# A minibinder against a polymerase nucleotidyl transferase domain

The target is a polymerase nucleotidyl transferase domain-containing protein from Alphaproteobacteria, and the sequence used may cover just one domain. Its site combines a helix bearing exposed hydrophobic side chains with neighbouring strands, loops and short helical segments that carry several charges.

Target sequence: MEKQDIIAKLRENEAALRALGVTHAALFGSRARGDHRPDSDIDIMIEVDPGAQISLYEYVGLKEQIAGFFGVPVDVVSHEALKPAIRPAVTADAIYAF

The starting design is a 72-residue minibinder: SNLVDQNALSTEELTALYLEVMRRGVDDFLRNLKKYGGDDDPEEDLEAFKGESPYYINLEQQYEDILEKRAQ

Co-folded model of the target and the binder:
């Protein structure tokens, strides 16, 4: 599954994700860079509106929901669930679907 | 896939759910720290982050709110 197919899938689900408090969704990691192996995880980063007041409980559900969009393993991270110091490393190669 | 009705759980089941969700969040944090940053003291980083992250703060609040309602 190529990066443009992944981005299209995220954009197809934009309204549903925004309803759950997601403000941005991006592909990152090896598939965004184009150096992935066929069995590499799809790395997805989301940003969540602090005003949505979601907890870790809802966030775990979001990870499962987004993983369900794809037929290969998916690693979903929230920008807000990362230690601030490592956020630039996650976002450096990010390709935003929205 | 589907979130359970937390109000339908016994207090023991609710506590077990919150501990499992916490465990999954901690595993996620440590995995991302190792993959993207790596610090010499991940245990200290974790404890500081749990005190600041809305995800962890809101989880504790949700749990406490349900317990308070049950105590009334």
């Amino acid at each position: 599954m190529e990066k443009q197919d992944i981005i299209a899938k995220l954009r197809e689900n934009e309204a549903a994700l925004r309803a759950l408090g997601v403000t941005h969704a991006a592909l990152f990691g090896s598939r965004a860079r184009g150096d992935h192996r066929p069995d590499s995880d799809i790395d997805i980063m989301i940003e969540v509106d602090p005003g949505a007041q979601i907890s870790l409980y809802e966030y775990v559900g979001l990870k499962e929901q987004i993983a369900g969009f794809f037929g290969v393993p998916v690693d979903v991270v929230s920008h807000e669930a990362l230690k601030p110091a490592i956020r630039p490393a996650v976002t450096a190669d990010a390709i935003y679907a929205f | 896939s589907n979130l359970v009705d937390q109000n339908a759980l016994s207090t023991e089941e609710l506590t077990a759910l919150y501990l499992e969700v916490m465990r999954r969040g901690v595993d996620d944090f440590l995995r991302n720290l190792k993959k993207y940053g790596g610090d010499d003291d991940p245990e200290e980083d974790l404890e500081a982050f749990k005190g600041e992250s809305p995800y962890y703060i809101n989880l504790e609040q949700q749990y406490e709110d349900i317990l308070e309602k049950r105590a009334q």

All structures and binding outcomes here are predictions from a modelled interface, and none is measured. Each variant is made from the best design so far, called the baseline, and compared with it.

## The target helix around Leu56 and Tyr57

With Leu17Arg, Val21Ile and Leu33Lys, the binder ranks far lower. In the baseline, binder Leu17 and Val21 lie against target Tyr57, and Val21 also meets target Leu56. The variant cannot be placed reliably, so its contacts are unknown. Replacing leucines with charged residues may disrupt the interface or the binder's own fold.

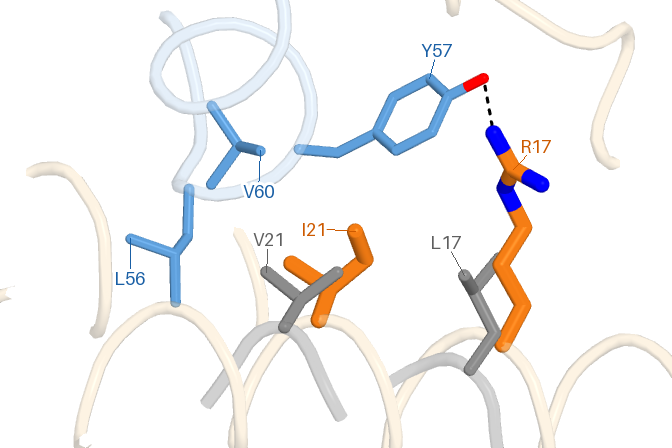
Binder Val21Ile and Leu17Arg near target Leu56, Tyr57 and Val60, with old side chains in gray, new ones in orange and target residues in blue. Dashes in these pictures mark polar contacts in a single prediction; the text counts only contacts that most of the models share.

Combining Asp28Glu, Tyr55Ser and Leu59Trp reduces predicted binding. Binder Tyr55 rests against target residues including Ile54, Leu56 and Tyr59, and its backbone hydrogen bonds to that of Leu56. Serine bonds to target Glu80 instead, and the binder shifts. Binder Glu28 keeps the salt bridge to target Lys63 and Trp59 broadens its contacts, making the lost tyrosine a plausible cause.

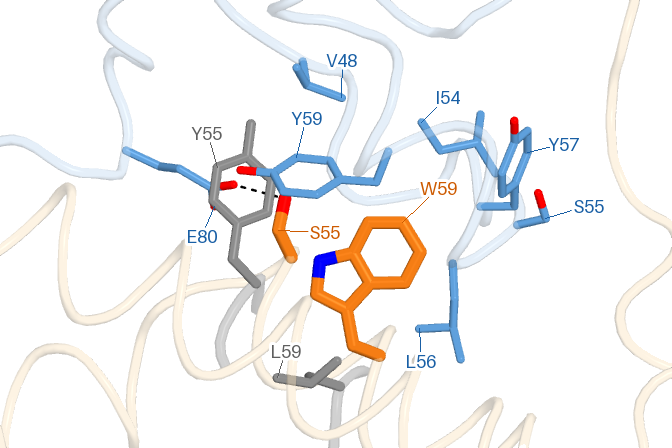
Binder Tyr55Ser and Leu59Trp with target Ile54, Leu56, Tyr59 and Glu80.

Ser1Lys, Arg24Trp and Pro54Tyr leave predicted binding essentially unchanged. Binder Trp24 gives up arginine's salt bridge to target Glu64, but stays on Val60 and reaches Lys63. Binder Tyr54 meets target Pro50, while binder position 1 has no lasting partner. Gains and losses may cancel, and the starting design remains the baseline.

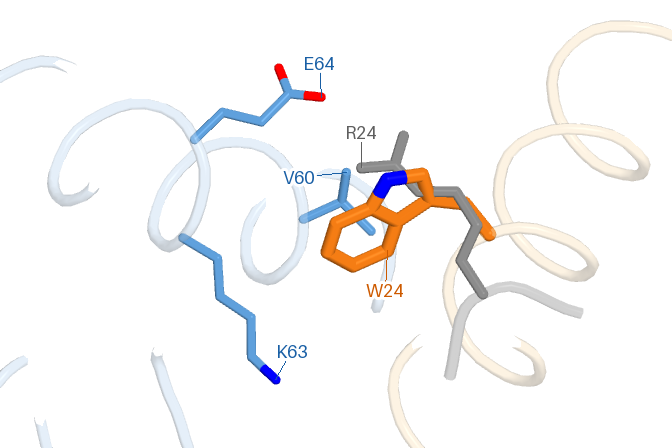
Binder Arg24Trp beside target Val60, Lys63 and Glu64.

Gln6Met ranks higher and becomes the baseline. Both side chains at this binder loop position lie against target Tyr57, so the contacts alone do not explain the gain. Methionine's flexible, nonpolar side chain probably suits an aromatic ring better than glutamine's amide does.

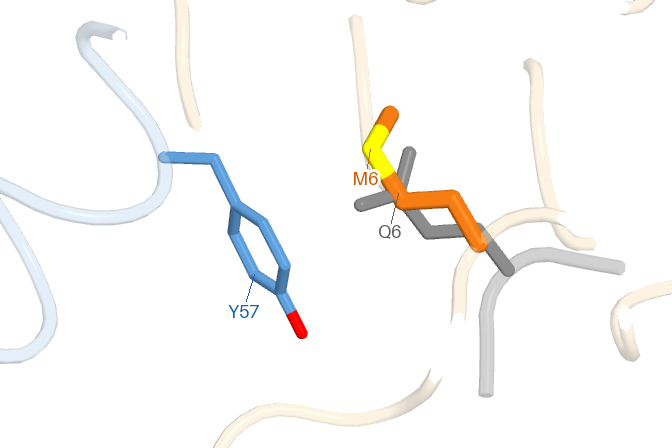
Binder Gln6Met against target Tyr57.

The predicted effect of Tyr36Phe, Asn58Arg and Leu59Phe together is negative. Binder Phe36 exchanges target Ile86 for Val77, binder Arg58 lacks asparagine's hydrogen bond to the target Gln53 backbone, and binder Phe59 adds target Tyr57. Elsewhere, binder Asn32 and Phe49 lose contact with target Leu82, and Phe49 with Lys83 too. No single mutation can be blamed.

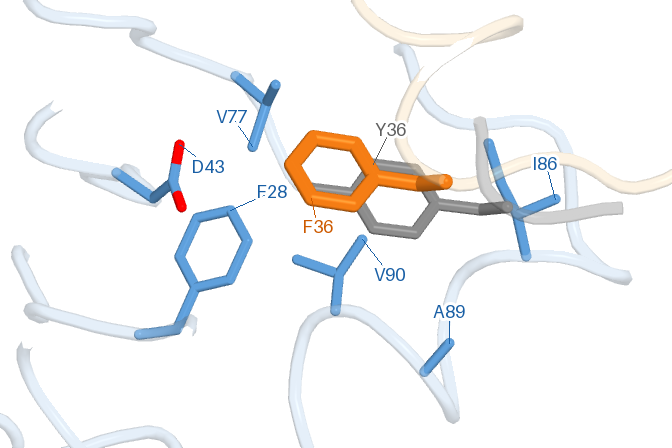
Binder Tyr36Phe among target Phe28, Val77, Ile86 and Val90.

Leu3Met, Ser53Met and Leu59Phe improve predicted binding, and all three join the baseline. Binder Phe59 spans target Ser55, Leu56 and Tyr57, where leucine meets only Leu56. Binder Met3 keeps the same partners, and Met53 has no persistent one. The binder also shifts, its Asn32 bonding to the target Val76 backbone and its Lys35 pairing with target Asp41. The wider ring may help, but Leu59Phe also occurs in the preceding, lower-ranked variant, so credit belongs to the combination.

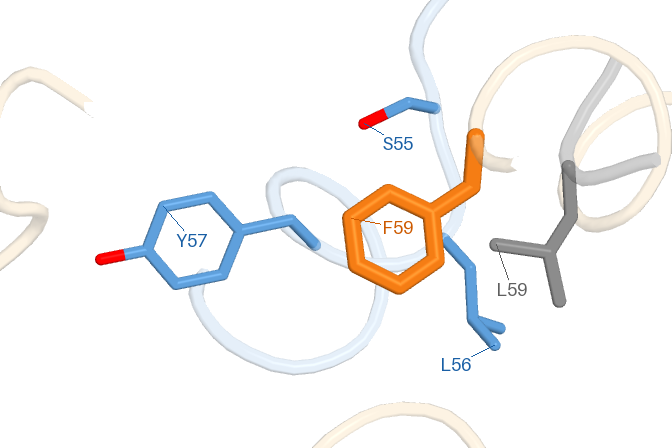
Binder Leu59Phe with target Ser55, Leu56 and Tyr57.

## Polar and aromatic contacts around the helix

Arg24Lys is predicted to be tolerated, with little change in rank, and is not carried forward. Like arginine, the binder's lysine lies along target Val60 and forms a salt bridge with Glu64. Either long, positive side chain appears to serve.

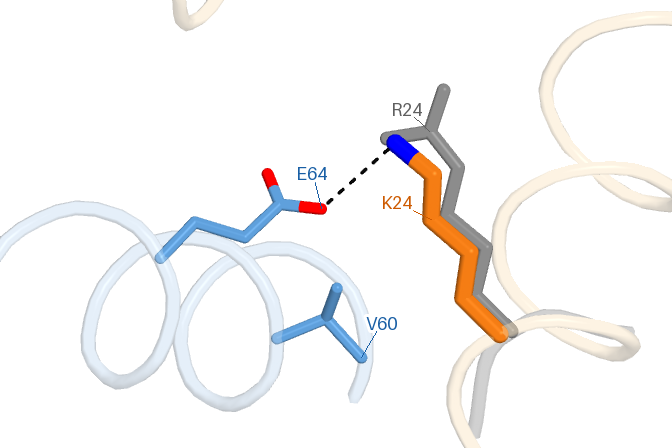
Binder Arg24Lys beside target Val60 and Glu64.

Asn58Arg alone ranks about level with the baseline. The binder's arginine keeps the hydrogen bond to the target Ile54 backbone but simply rests against Gln53, where asparagine bonds to both. The Gln53 bond therefore seems dispensable or replaceable.

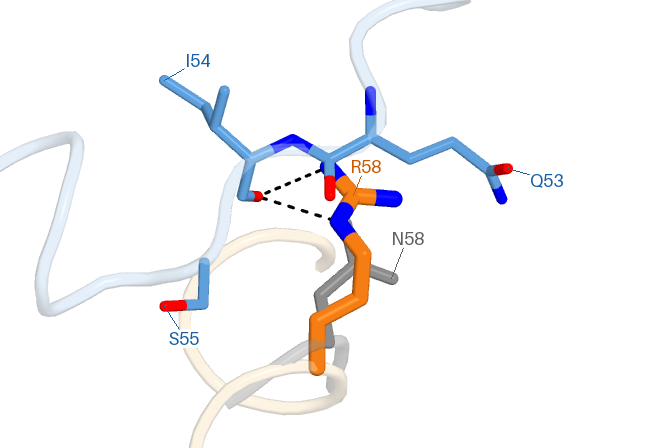
Binder Asn58Arg along target Gln53, Ile54 and Ser55.

When Asn58Arg comes with Asn32His and Lys50Arg, the predicted effect is again neutral, and the baseline stays. Here binder Arg58 bonds to the backbones of both target Gln53 and Ile54. Binder His32 trades the hydrogen bond to target Val76 for contact with Val77, while binder position 50 remains without a stable partner. These polar positions seem to accept some variety.

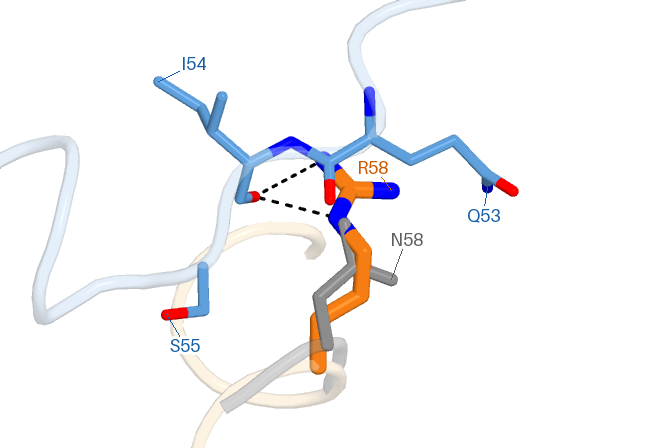
Binder Asn58Arg with target Gln53, Ile54 and Ser55.

Arg31Leu, Tyr55Val and Gln62Glu are predicted to be severely damaging. In the baseline, binder Arg31 pairs with target Asp75, binder Tyr55 sits among target Ile54, Leu56 and Tyr59, and binder Gln62 hydrogen bonds to target Ser55. No trustworthy complex emerges for the variant. Both variants that shrink Tyr55 rank lower, suggesting that its ring matters, although neither isolates it.

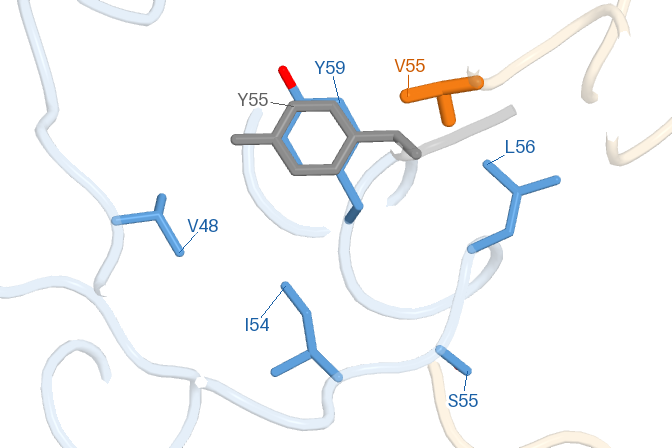
Binder Tyr55Val near target Ile54, Leu56 and Tyr59.

## The acidic strands and the helix face

With Tyr36Phe alone, predicted binding is about unchanged. The binder loses a hydrogen bond to target Asp43, but its ring stays against target Phe28, Asp43 and Val77, so the hydroxyl appears unnecessary. Since Tyr36Phe and Asn58Arg are each tolerated alongside Phe59, their earlier joint loss may reflect the combination or the different baseline.

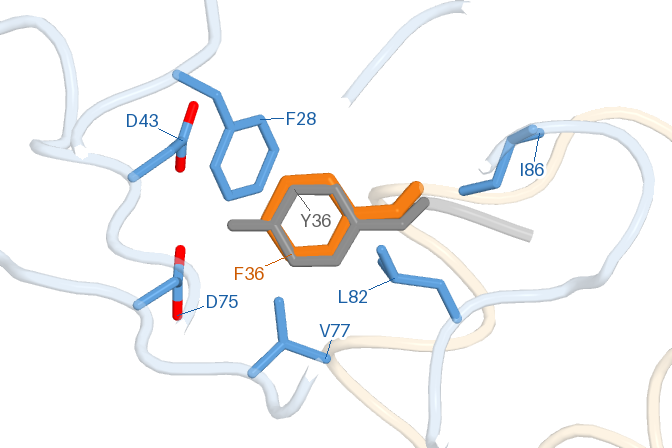
Binder Tyr36Phe among target Phe28, Asp43, Asp75 and Val77.

Phe59Tyr ranks about the same as the baseline. Either binder ring covers target Ser55, Leu56 and Tyr57, and the added hydroxyl finds no hydrogen bond on the target. Phenylalanine is retained.

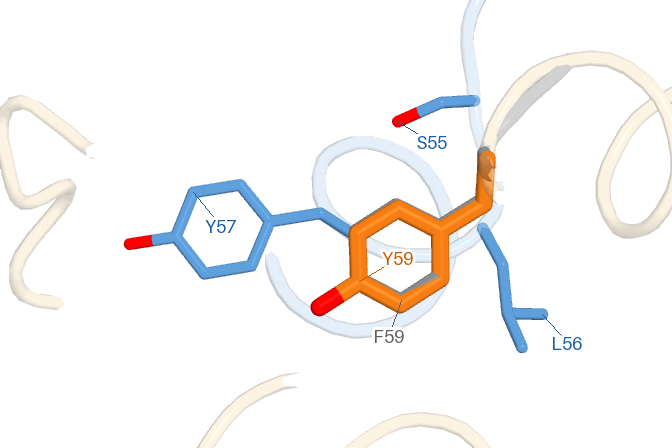
Binder Phe59Tyr against target Ser55, Leu56 and Tyr57.

For Arg31Lys, the predicted effect is neutral. The binder's salt bridge to target Asp75 survives, suggesting that this acidic patch has no particular need for arginine's guanidinium group.

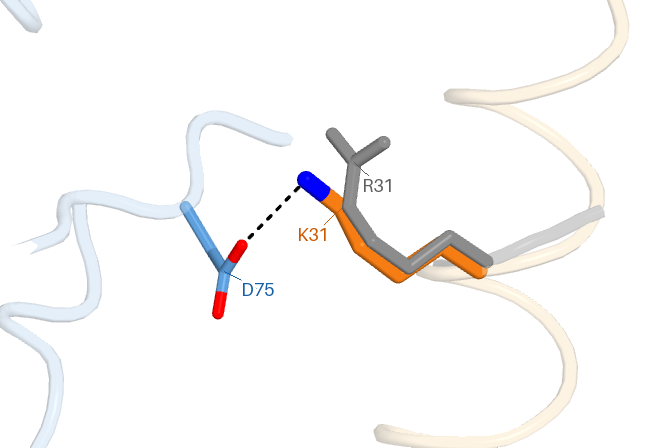
Binder Arg31Lys opposite target Asp75.

Glu12Asp, Arg24Lys and Tyr56Phe are predicted to be tolerated, without a gain that would change the baseline. Binder position 12 makes no sustained target contact, binder Lys24 again meets target Val60 and Glu64, and binder Phe56 stays on target Leu56. Each mutation preserves charge or aromatic character, which probably explains the result.

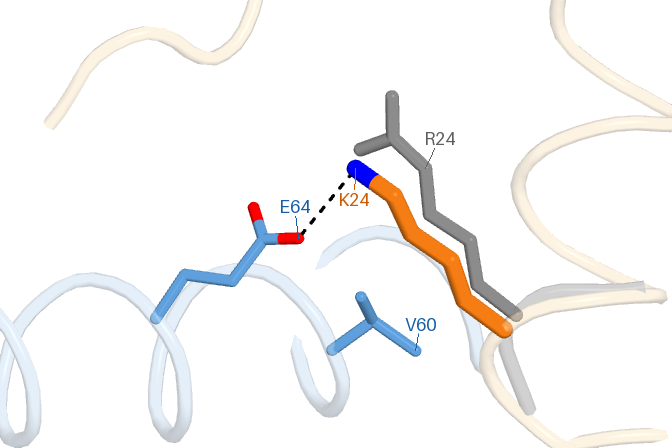
Binder Arg24Lys with target Val60 and Glu64.

## From target Leu56 and Lys63 to the Lys83 loop

A variant carrying Gly25Ala, Gly51Ser and Tyr56Glu ranks far lower. Binder Ala25 settles against target Leu56 and binder Ser51 bonds to the target Glu80 backbone, while binder Glu47 and Ala48 lose target Pro84 and Lys83, respectively. These contacts do not readily explain so large a drop. One possibility is that binder Glu56, still touching target Leu56, puts a charge where a ring is better suited. Replacing the glycines could also crowd the binder.

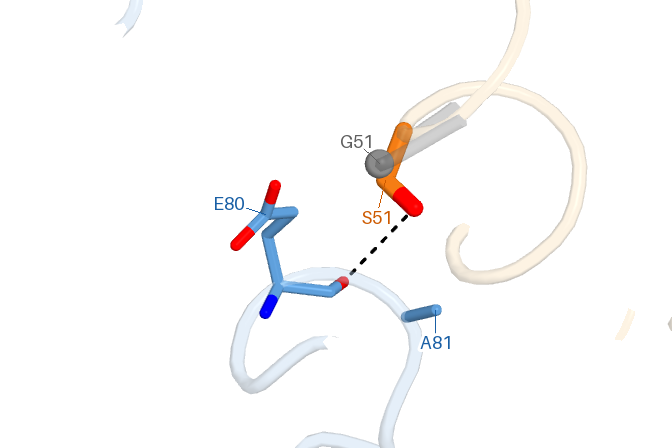
Binder Gly51Ser beside target Glu80 and Ala81.

Val21Leu, Glu44Gln and Gln62Ser reduce predicted binding. Binder Leu21 keeps target Tyr57 but exchanges Leu56 for Val60, which binder Arg24 no longer touches. Binder Ser62, presumably too short, loses the hydrogen bond to target Ser55. Binder Gln44 retains target Lys83 and the Ala85 backbone bond, so the other two mutations are likelier causes.

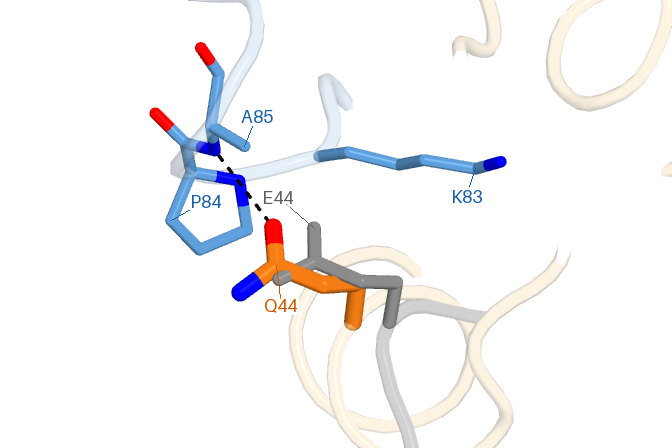
Binder Glu44Gln near target Lys83, Pro84 and Ala85.

The predicted effect of Met22Leu, Asp28Ile and Glu52Lys is strongly negative. In the baseline, binder Asp28 and Glu52 both form salt bridges with target Lys63. The variant loses these, although its Lys52 still hydrogen bonds to target Tyr59. Binder position 22 only grazes target Leu56 either way. Stripping Lys63 of its acidic partners while adding a positive charge nearby is the likely cost.

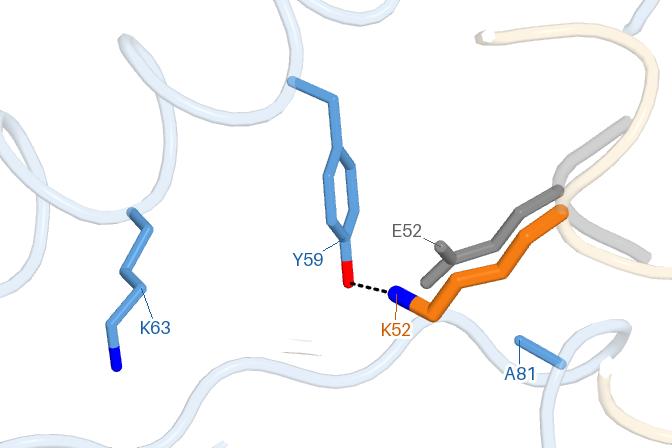
Binder Glu52Lys with target Tyr59, Lys63 and Ala81.

## The whole interface

The best design carries Leu3Met, Gln6Met, Ser53Met and Leu59Phe. It ranks far higher than the start, and its interface is predicted with confidence.

Final sequence: SNMVDMNALSTEELTALYLEVMRRGVDDFLRNLKKYGGDDDPEEDLEAFKGEMPYYINFEQQYEDILEKRAQ

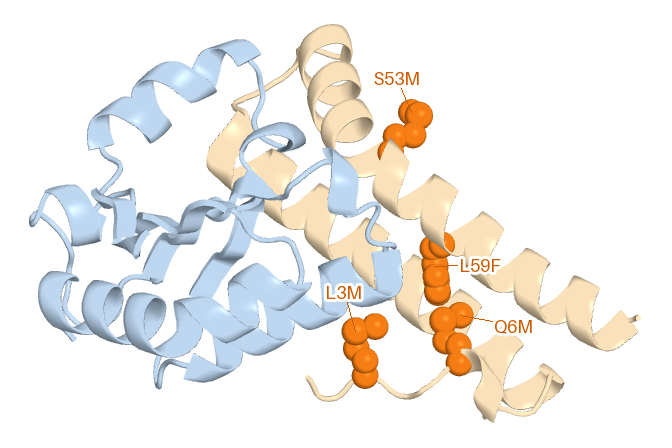
The final complex, with the target in pale blue, the binder in pale orange and side chains that differ from the start as orange spheres.

The predictions favor nonpolar cover over target Leu56 and Tyr57, supplied by binder Met3, Met6, Leu17 and Val21 and by rings at positions 55, 56 and 59. Only methionine at 6 shows a gain in isolation. Phenylalanine and tyrosine both serve at 56 and 59, and also at binder position 36, which faces target Phe28 and Val77.

Around this patch, they favor complementary charges: acidic binder residues at 28 and 52 for target Lys63, and basic ones at 31 and 35 for the aspartates around target Asp75. Binder positions 24, 32 and 58 accept alternatives, while glutamine at 62 preserves the bond to target Ser55.

The changes to avoid are inferred from combined mutations. They include shrinking binder Tyr55, placing charges at binder positions 17, 33 or 56, and removing the acidic partners of target Lys63.